# A helical minibinder against an Azospirillum RelE/ParE toxin

The surface this binder covers is mostly helical, with a short piece of strand beside it, and it mixes hydrophobic side chains with polar and charged ones. It belongs to a type II toxin-antitoxin system RelE/ParE family toxin from Azospirillum. The 79-residue binder meets it with its first and third helices.

Target sequence: MQITVRKLVFAPSARNEILTIATDIHKENPAAVGMWVLNLQETCKKIAAFPRMGRQRDDILPGTFLFPYKKHLIFYEIRDDSVTILHVVHGARNLPDLFPPEDATAE

Starting binder: QEEEEEEEEEDEEEAEKIMKSMEAWLKLLAIMFGEDNKDLREVGREMREIKKKGKPPKKVKKLKRKFLKLIKKLKKEQQ

Co-folded model of the target and the binder:
């Protein structure tokens, strides 16, 4: 079934990160990985349909957006006909330290 | 005797969890690597055959190992 929204594209870094995360979950609890993968897929499809619902993070890399997903952060960029998922990394509450320095002021 | 029946029930329950996980995996992998990826299509076909046979635990575990090898292959093929 195809939707007439932007095409989802996964960069090699995101593919590796997703495969690693899902493999680790799969080994520990196979039932948990199914839900994680399905919800990730659903989230990425929503990003492709509504790409600006994420938070813009040009301070990290021009054109980069951030969307939280469970314990992870999805970094992506928007193109005319596609959304490229750049990274899926474990989000620490204190430090999302994929690229940016800490600009955290006390919350 | 009862221990064998309990072990069979645990194997079947585990096989069900493995199959559900692999189904979710295949959908995402098809999006990430293309729905026409030959290795992914083969795993999907094997999954459908295993489902028709009632998800025999030994066949499910064998497919899981093949699936994990495929995941490693996909990771290596990315640069």

All structures and binding effects here are computed, not measured. Every mutation is in the binder, and each design is compared with the parent sequence, meaning the best one so far.

## Where the two helices meet the target

We begin with leucine in place of Lys75, a third-helix residue that rests on target Leu19 and hydrogen-bonds to target Thr20. The mutation leaves a weaker predicted binder. No reliable bound structure emerges, perhaps because leucine has neither lysine's reach nor its polar tip.

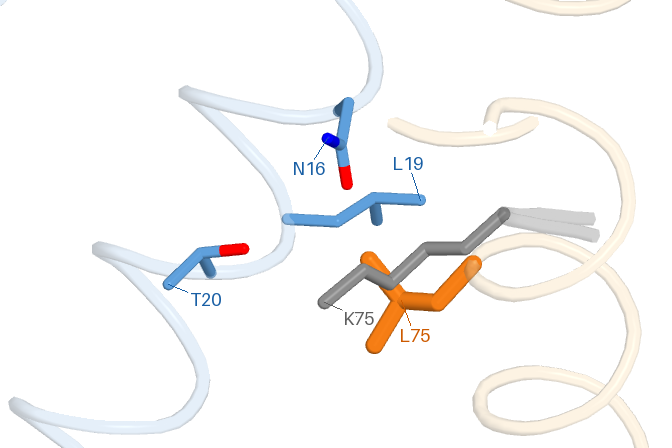
Leucine in place of Lys75 near target Asn16, Leu19 and Thr20, with the old side chain gray, the new one orange and target residues blue. Throughout, dashed lines are the polar contacts of just the one model drawn; a bond that most other predictions lack is treated as absent in the text.

On the first helix, valine goes in place of Ile18, which has no steady contact with the target. Against the parent sequence, predicted binding is about a tie. Valine makes no steady contact either, so the missing carbon probably costs little.

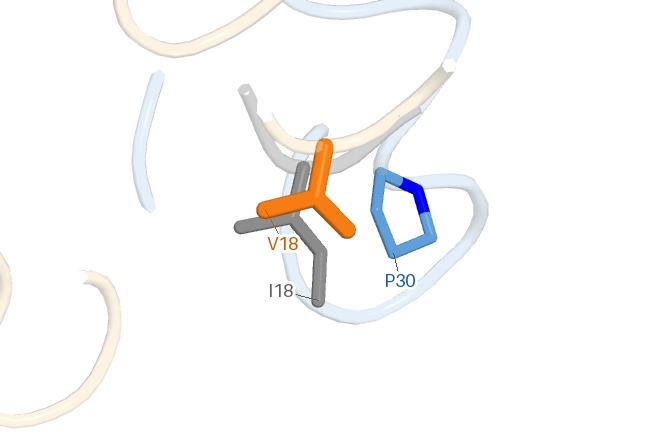
Valine in place of binder Ile18, with target Pro30.

Three mutations come together: arginine in place of Leu28, glutamine in place of Met32 and isoleucine in place of Leu68. Leu28 lies against target Val37 and Gln41, while Leu68 grazes target Thr23. Met32 sits among target Phe10, Arg15, Ile18 and Leu19, with a backbone hydrogen bond to that arginine. Predicted binding gets much worse, and the binder's placement becomes uncertain. Polar groups on a largely hydrophobic patch are a plausible cause, though the mutations cannot be separated here.

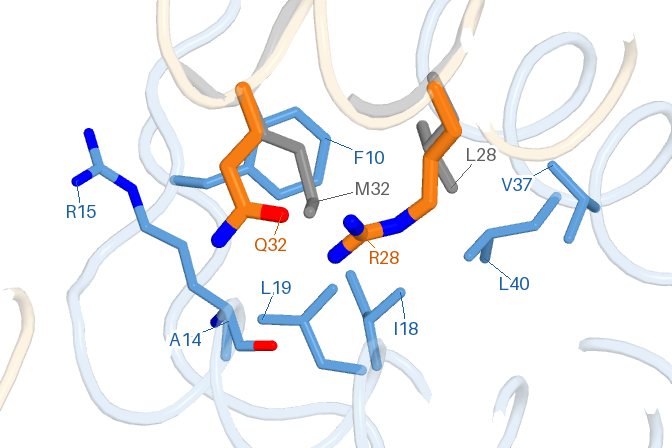
Glutamine in place of Met32 and arginine in place of Leu28, laid onto the parent's pose near target Phe10, Ile18, Leu19 and Val37.

Asparagine in place of Lys75 again alters the residue spanning target Leu19 and Thr20. Modelled association is disfavored relative to the parent sequence. Asparagine keeps the leucine contact but loses the hydrogen bond, and binder Leu28 leaves target Gln41. Polarity without length seems insufficient.

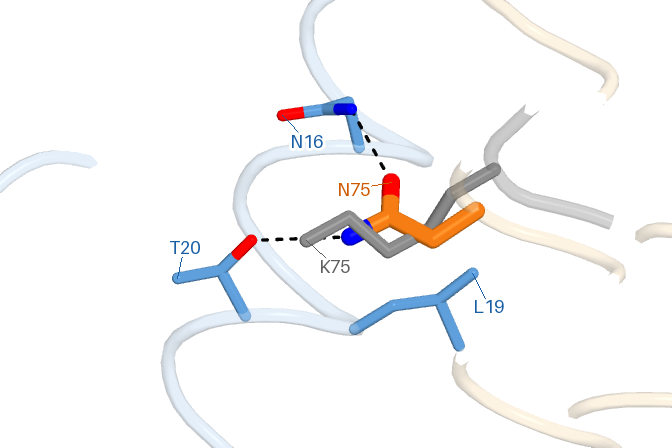
Asparagine in place of Lys75, with target Asn16, Leu19 and Thr20.

Isoleucine in place of Leu68, which brushes target Thr23, now appears alone. It makes a weaker binder in the prediction. The new side chain only skims target His26, and such faint contacts do not explain the loss. Isoleucine branches close to the backbone, which may suit this helix less well.

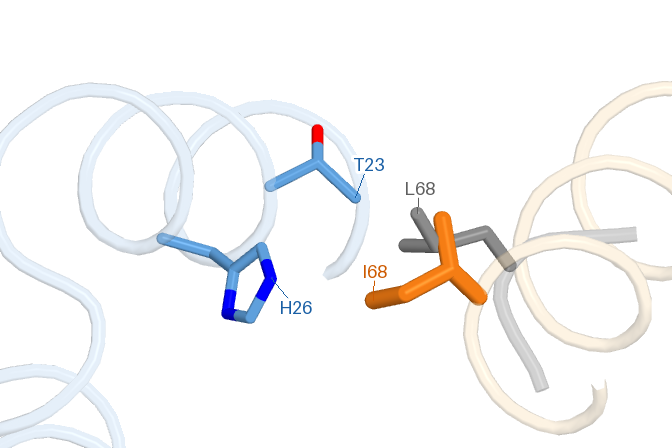
Isoleucine in place of Leu68, with target Thr23 and His26.

## The first helix and its hydrophobic contacts

Next comes phenylalanine in place of Trp25, whose rings cover target Leu19, Ala22 and Val33. Predicted binding is roughly level with the parent sequence. Phenylalanine retains target Ala22 and Val33 and trades Leu19 for Val37, so either aromatic group appears able to cover this surface.

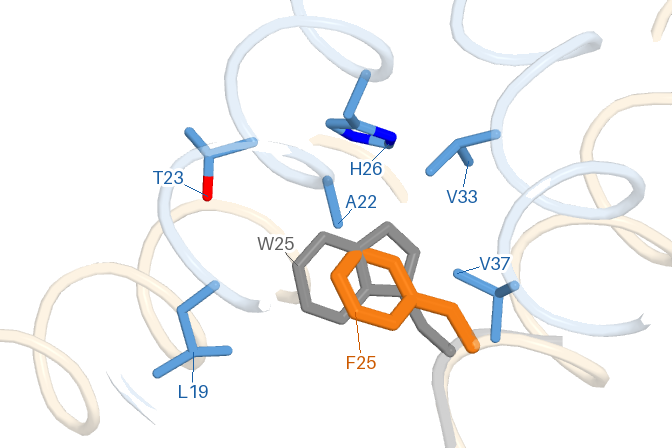
Phenylalanine in place of Trp25, with target Leu19, Ala22, Val33 and Val37.

With valine in place of Ile31, which touches target Leu8, Phe10 and Gln41, computed binding stays about where it was. Valine keeps only the phenylalanine contact, suggesting that the other two contribute little.

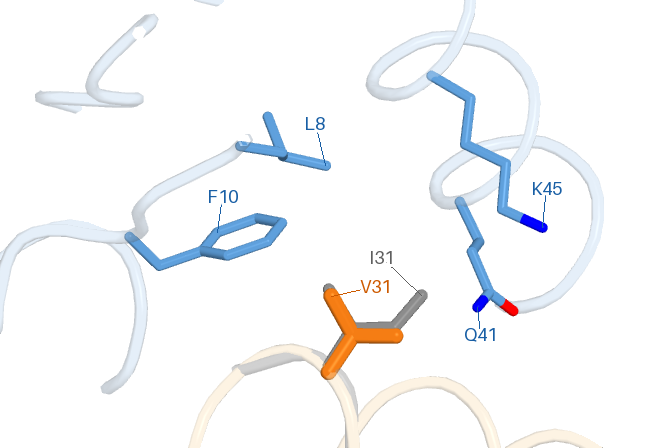
Valine in place of Ile31, with target Leu8, Phe10 and Gln41.

Glutamine in place of Phe33 removes a ring lying against target Arg15 and Leu19. The prediction disfavors this design's association relative to the parent sequence. Glutamine just grazes the arginine. A flat ring can cover both a leucine and the carbon stem of an arginine, which a polar amide probably does poorly.

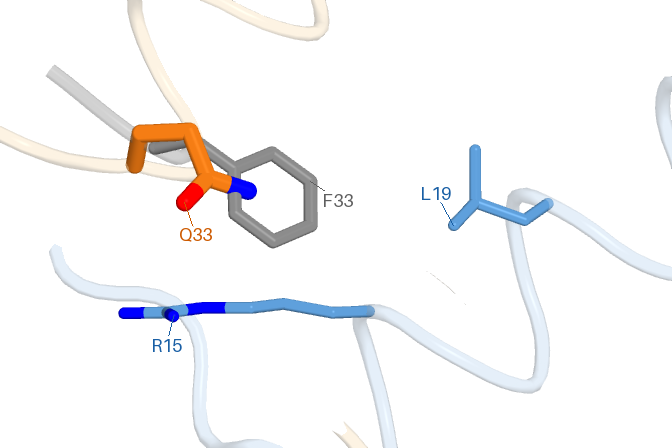
Glutamine in place of Phe33, with target Arg15 and Leu19.

Another design has glycine in place of Lys27, isoleucine in place of Leu28 and glutamate in place of Gln79. Lys27 brushes target Gln41, Leu28 contacts target Val37 and Gln41, and Gln79 has no steady partner. The combination leaves a weaker predicted binder with no dependable pose. Glycine may loosen the helix and isoleucine may fit differently, but neither is tested alone.

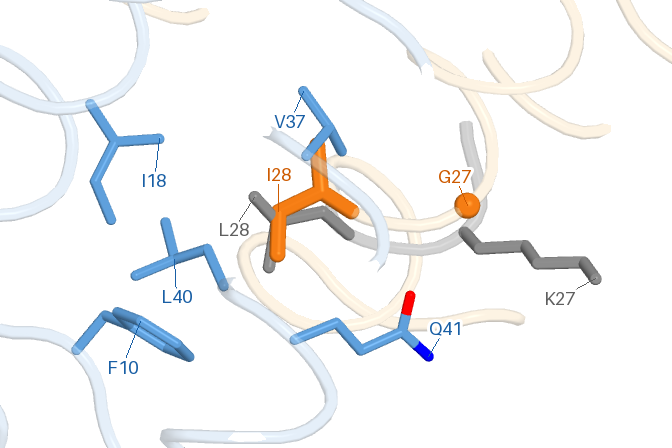
Isoleucine in place of Leu28 and glycine in place of Lys27, with target Phe10, Val37 and Gln41.

Glycine in place of Phe33 takes away the side chain covering target Arg15 and Leu19. The predicted advantage goes to the parent sequence, and the variant's position is unresolved. Since glutamine also fares worse here, losing the ring is the likely common cause.

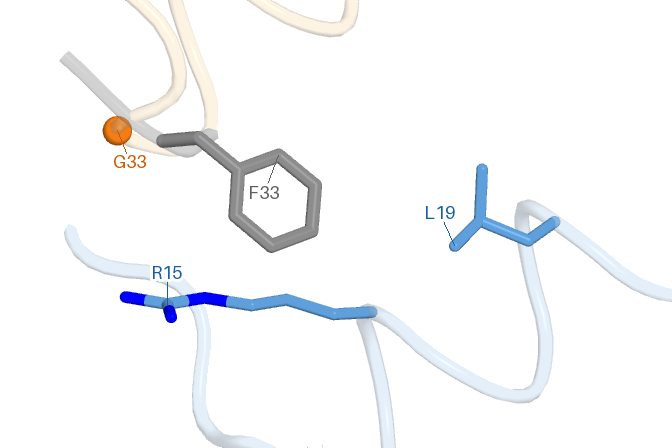
Glycine in place of Phe33, with target Arg15 and Leu19.

## The binder's tail and the surface around target Phe10 and Leu19

At the binder's tip, leucine goes in place of Gln79, which makes no lasting target contact. Expected binding is essentially unchanged. Leucine finds no partner either, and a hydrophobic group presumably gains nothing without a surface to cover.

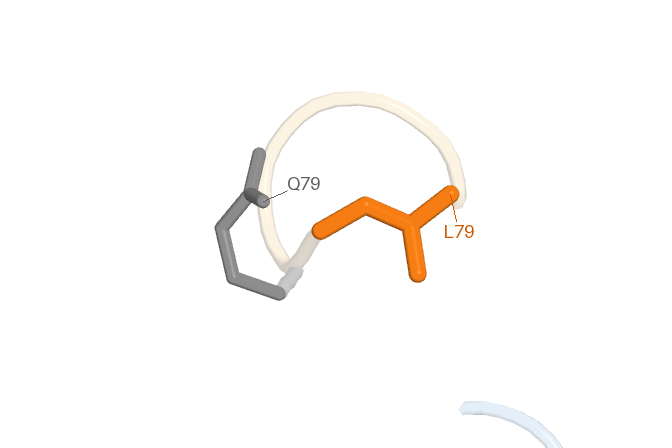
Leucine in place of Gln79, with no target residue close enough to draw.

For the binder with tyrosine in place of Lys27, which skims target Gln41, modelled association is less favorable than for the parent sequence. Tyrosine packs against that glutamine, while binder Leu28 loses its own contact with it. The bulky ring may simply displace a more useful interaction.

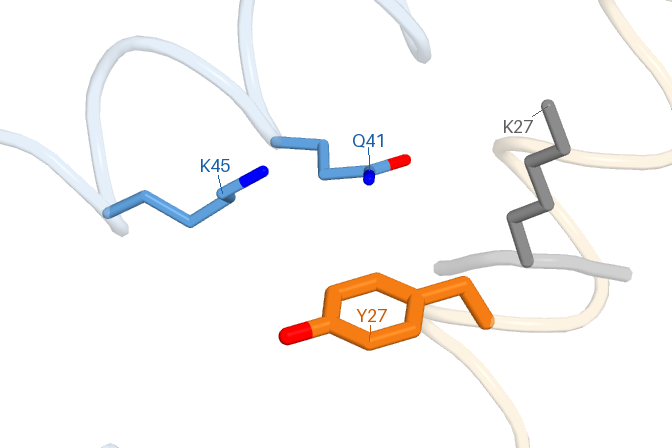
Tyrosine in place of Lys27, with target Gln41 and Lys45.

Alanine in place of Met32 shortens the side chain nestled among target Phe10, Arg15, Ile18 and Leu19. This leaves a far weaker predicted binder, with no trustworthy bound structure. A single mutation now implicates Met32: its long, nonpolar chain probably anchors the helix in a hollow that a methyl group cannot fill.

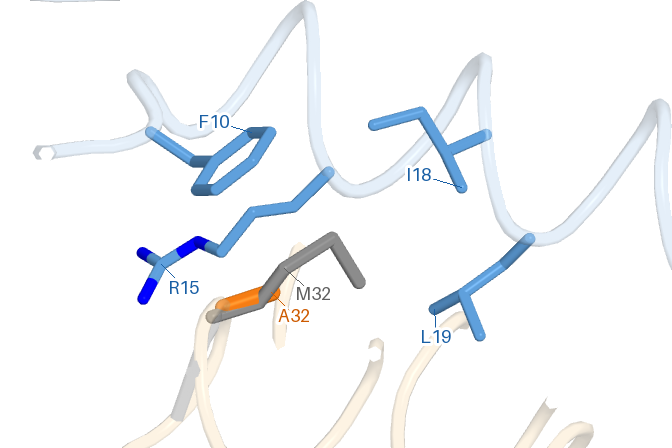
Alanine in place of Met32, with target Phe10, Arg15, Ile18 and Leu19.

Now take methionine in place of Leu28, serine in place of Met32 and glutamate in place of Lys75. The old residues contact, respectively, target Val37 and Gln41, the hollow by target Phe10, and target Leu19 and Thr20. The parent sequence holds a large predicted advantage, and the variant cannot be placed with confidence. Losing Met32 could suffice, judging by alanine, so this says little about the other two mutations.

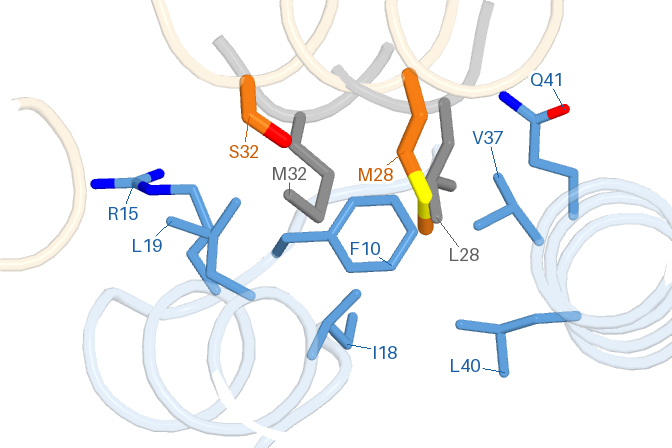
Methionine in place of Leu28 and serine in place of Met32, with target Phe10, Ile18, Leu19 and Leu40.

The next design puts proline in place of binder Ile18, tryptophan in place of Ile71 and aspartate in place of Lys75. The first has no steady partner, the other two touch target Leu19, and Lys75 also bonds to target Thr20. Computed binding gets worse. Tryptophan keeps the leucine contact, proline has none that lasts, and aspartate only brushes target Asn16.

The first helix's contacts also shift: Ser21 bonds to target His26, Ala24 trades target Gly34 and Leu38 for Val33, and Leu28 trades target Gln41 for Ile18. The lost lysine or a proline-distorted helix could be responsible.

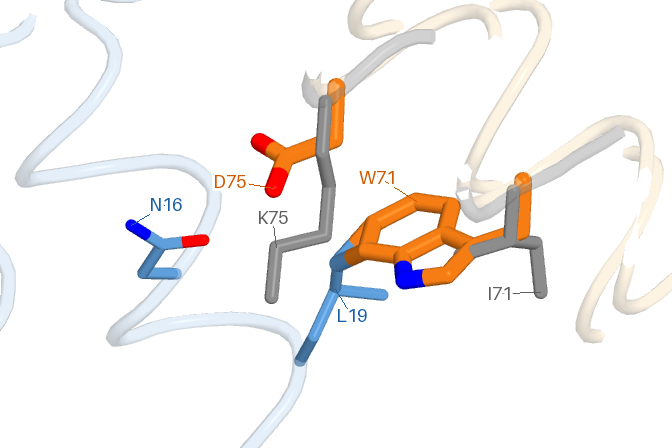
Aspartate in place of Lys75 and tryptophan in place of Ile71 near target Asn16 and Leu19, with the old binder laid onto the new pose.

## From target His26 to Gln41

For the binder carrying methionine in place of Leu68, which grazes target Thr23, predicted association is favored over the parent sequence. Methionine packs against target His26. Elsewhere, binder Lys75 adds packing on target Thr20 and binder Trp25 leaves target Leu19. A flexible, unbranched chain probably reaches the histidine ring better than leucine or isoleucine can. This design becomes the parent sequence.

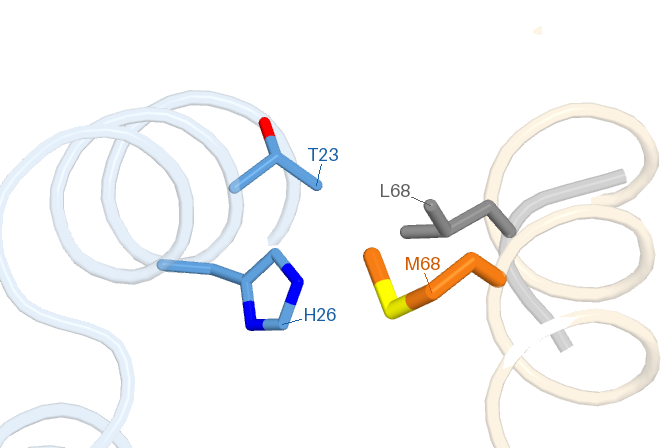
Methionine in place of Leu68, with target Thr23 and His26.

Methionine in place of Leu28 is then added by itself; in this parent, the leucine touches target Phe10, Val37 and Gln41. The mutation yields a stronger predicted binder. Methionine contacts target Phe10, Leu40 and Gln41, suggesting that its length reaches further into the hydrophobic patch.

Binder Ser21 gains a hydrogen bond to the backbone of target Pro30, and binder Trp25 meets target His26. Binder Met32 and Lys75 lose packing on target Leu19 and Thr20, respectively. Both new methionines are carried forward, a reminder that a mutation seen in a poorly faring combination can help on its own.

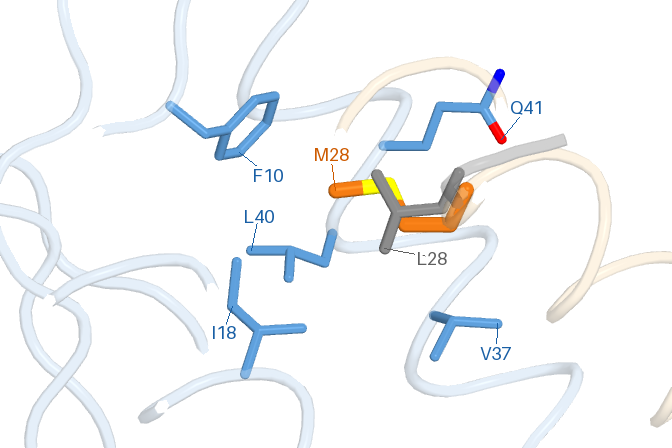
Methionine in place of Leu28, with target Phe10, Val37, Leu40 and Gln41.

Valine in place of binder Ile18, still without a steady partner, returns in this background. Against the parent sequence, the prediction is close to a tie. Valine only brushes target Pro30, apparently too lightly to matter, and isoleucine stays.

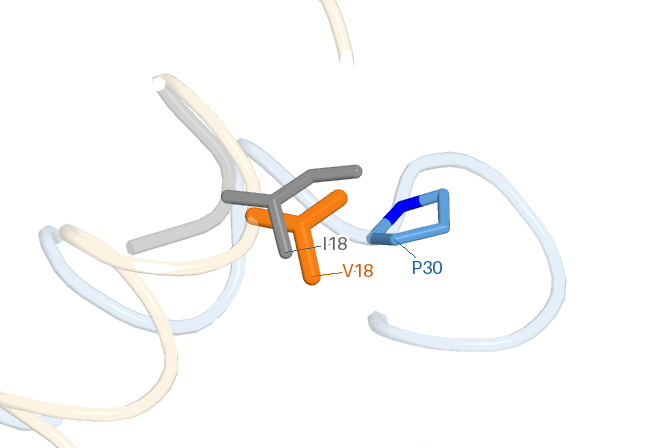
Valine in place of binder Ile18, with target Pro30.

Another design combines glutamine in place of Ala24, serine in place of Lys27 and serine in place of Gln78. In the parent sequence, these touch target Gly34, Gln41 (faintly) and Arg15, respectively. Predicted binding gets better. Gln24 keeps the glycine contact and hydrogen-bonds to the backbone of target Met35, Ser27 bonds to target Gln41, and Ser78 rests on target Asn16.

Binder Met32 regains target Leu19, while binder Lys75 regains packing on target Thr20 and adds a backbone hydrogen bond to target Asn16. New polar pairings around the hydrophobic center plausibly help, although no single mutation can take the credit. All three are kept.

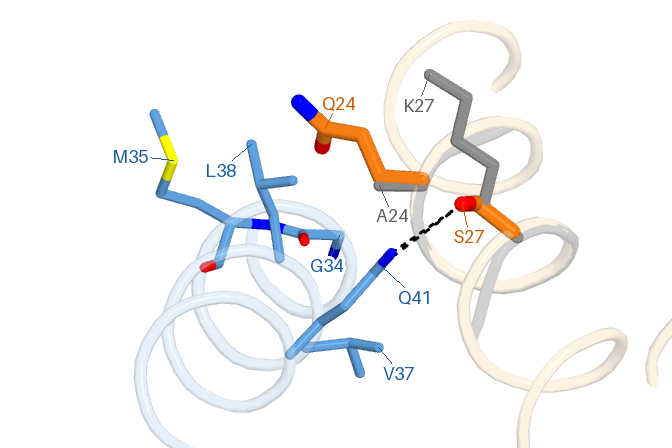
Glutamine in place of Ala24 and serine in place of Lys27, with target Gly34, Met35 and Gln41.

## What this surface asks of a binder

The best design overall carries Gln24, Ser27, Met28, Met68 and Ser78. Its interface is confidently modelled, and it is predicted to bind far better than the starting binder.

Final binder: QEEEEEEEEEDEEEAEKIMKSMEQWLSMLAIMFGEDNKDLREVGREMREIKKKGKPPKKVKKLKRKFMKLIKKLKKESQ

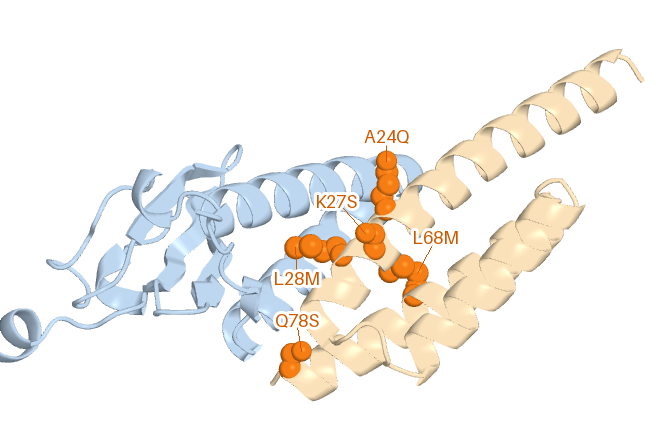
The whole final complex, with the target pale blue, the binder pale orange and side chains that differ from the start as orange spheres.

The predictions favor a hydrophobic center built from long, flexible side chains: binder Met32 among target Phe10, Ile18 and Leu19, and binder Met28 reaching target Leu40. Beside them, they favor Phe33 over target Arg15 and Leu19, and accept either tryptophan or phenylalanine at binder position 25. On the third helix, they prefer Met68 against target His26 and Lys75, whose length and polar tip span target Leu19 and Thr20. Binder Gln24, Ser27 and Ser78 are favored as a group, while positions 18, 31 and 79 tolerate the single mutations tried.

Above all, the predictions argue against shrinking binder Met32. They also discourage removing the ring at position 33, shortening Lys75, and placing isoleucine at 68 or a bulky tyrosine at 27.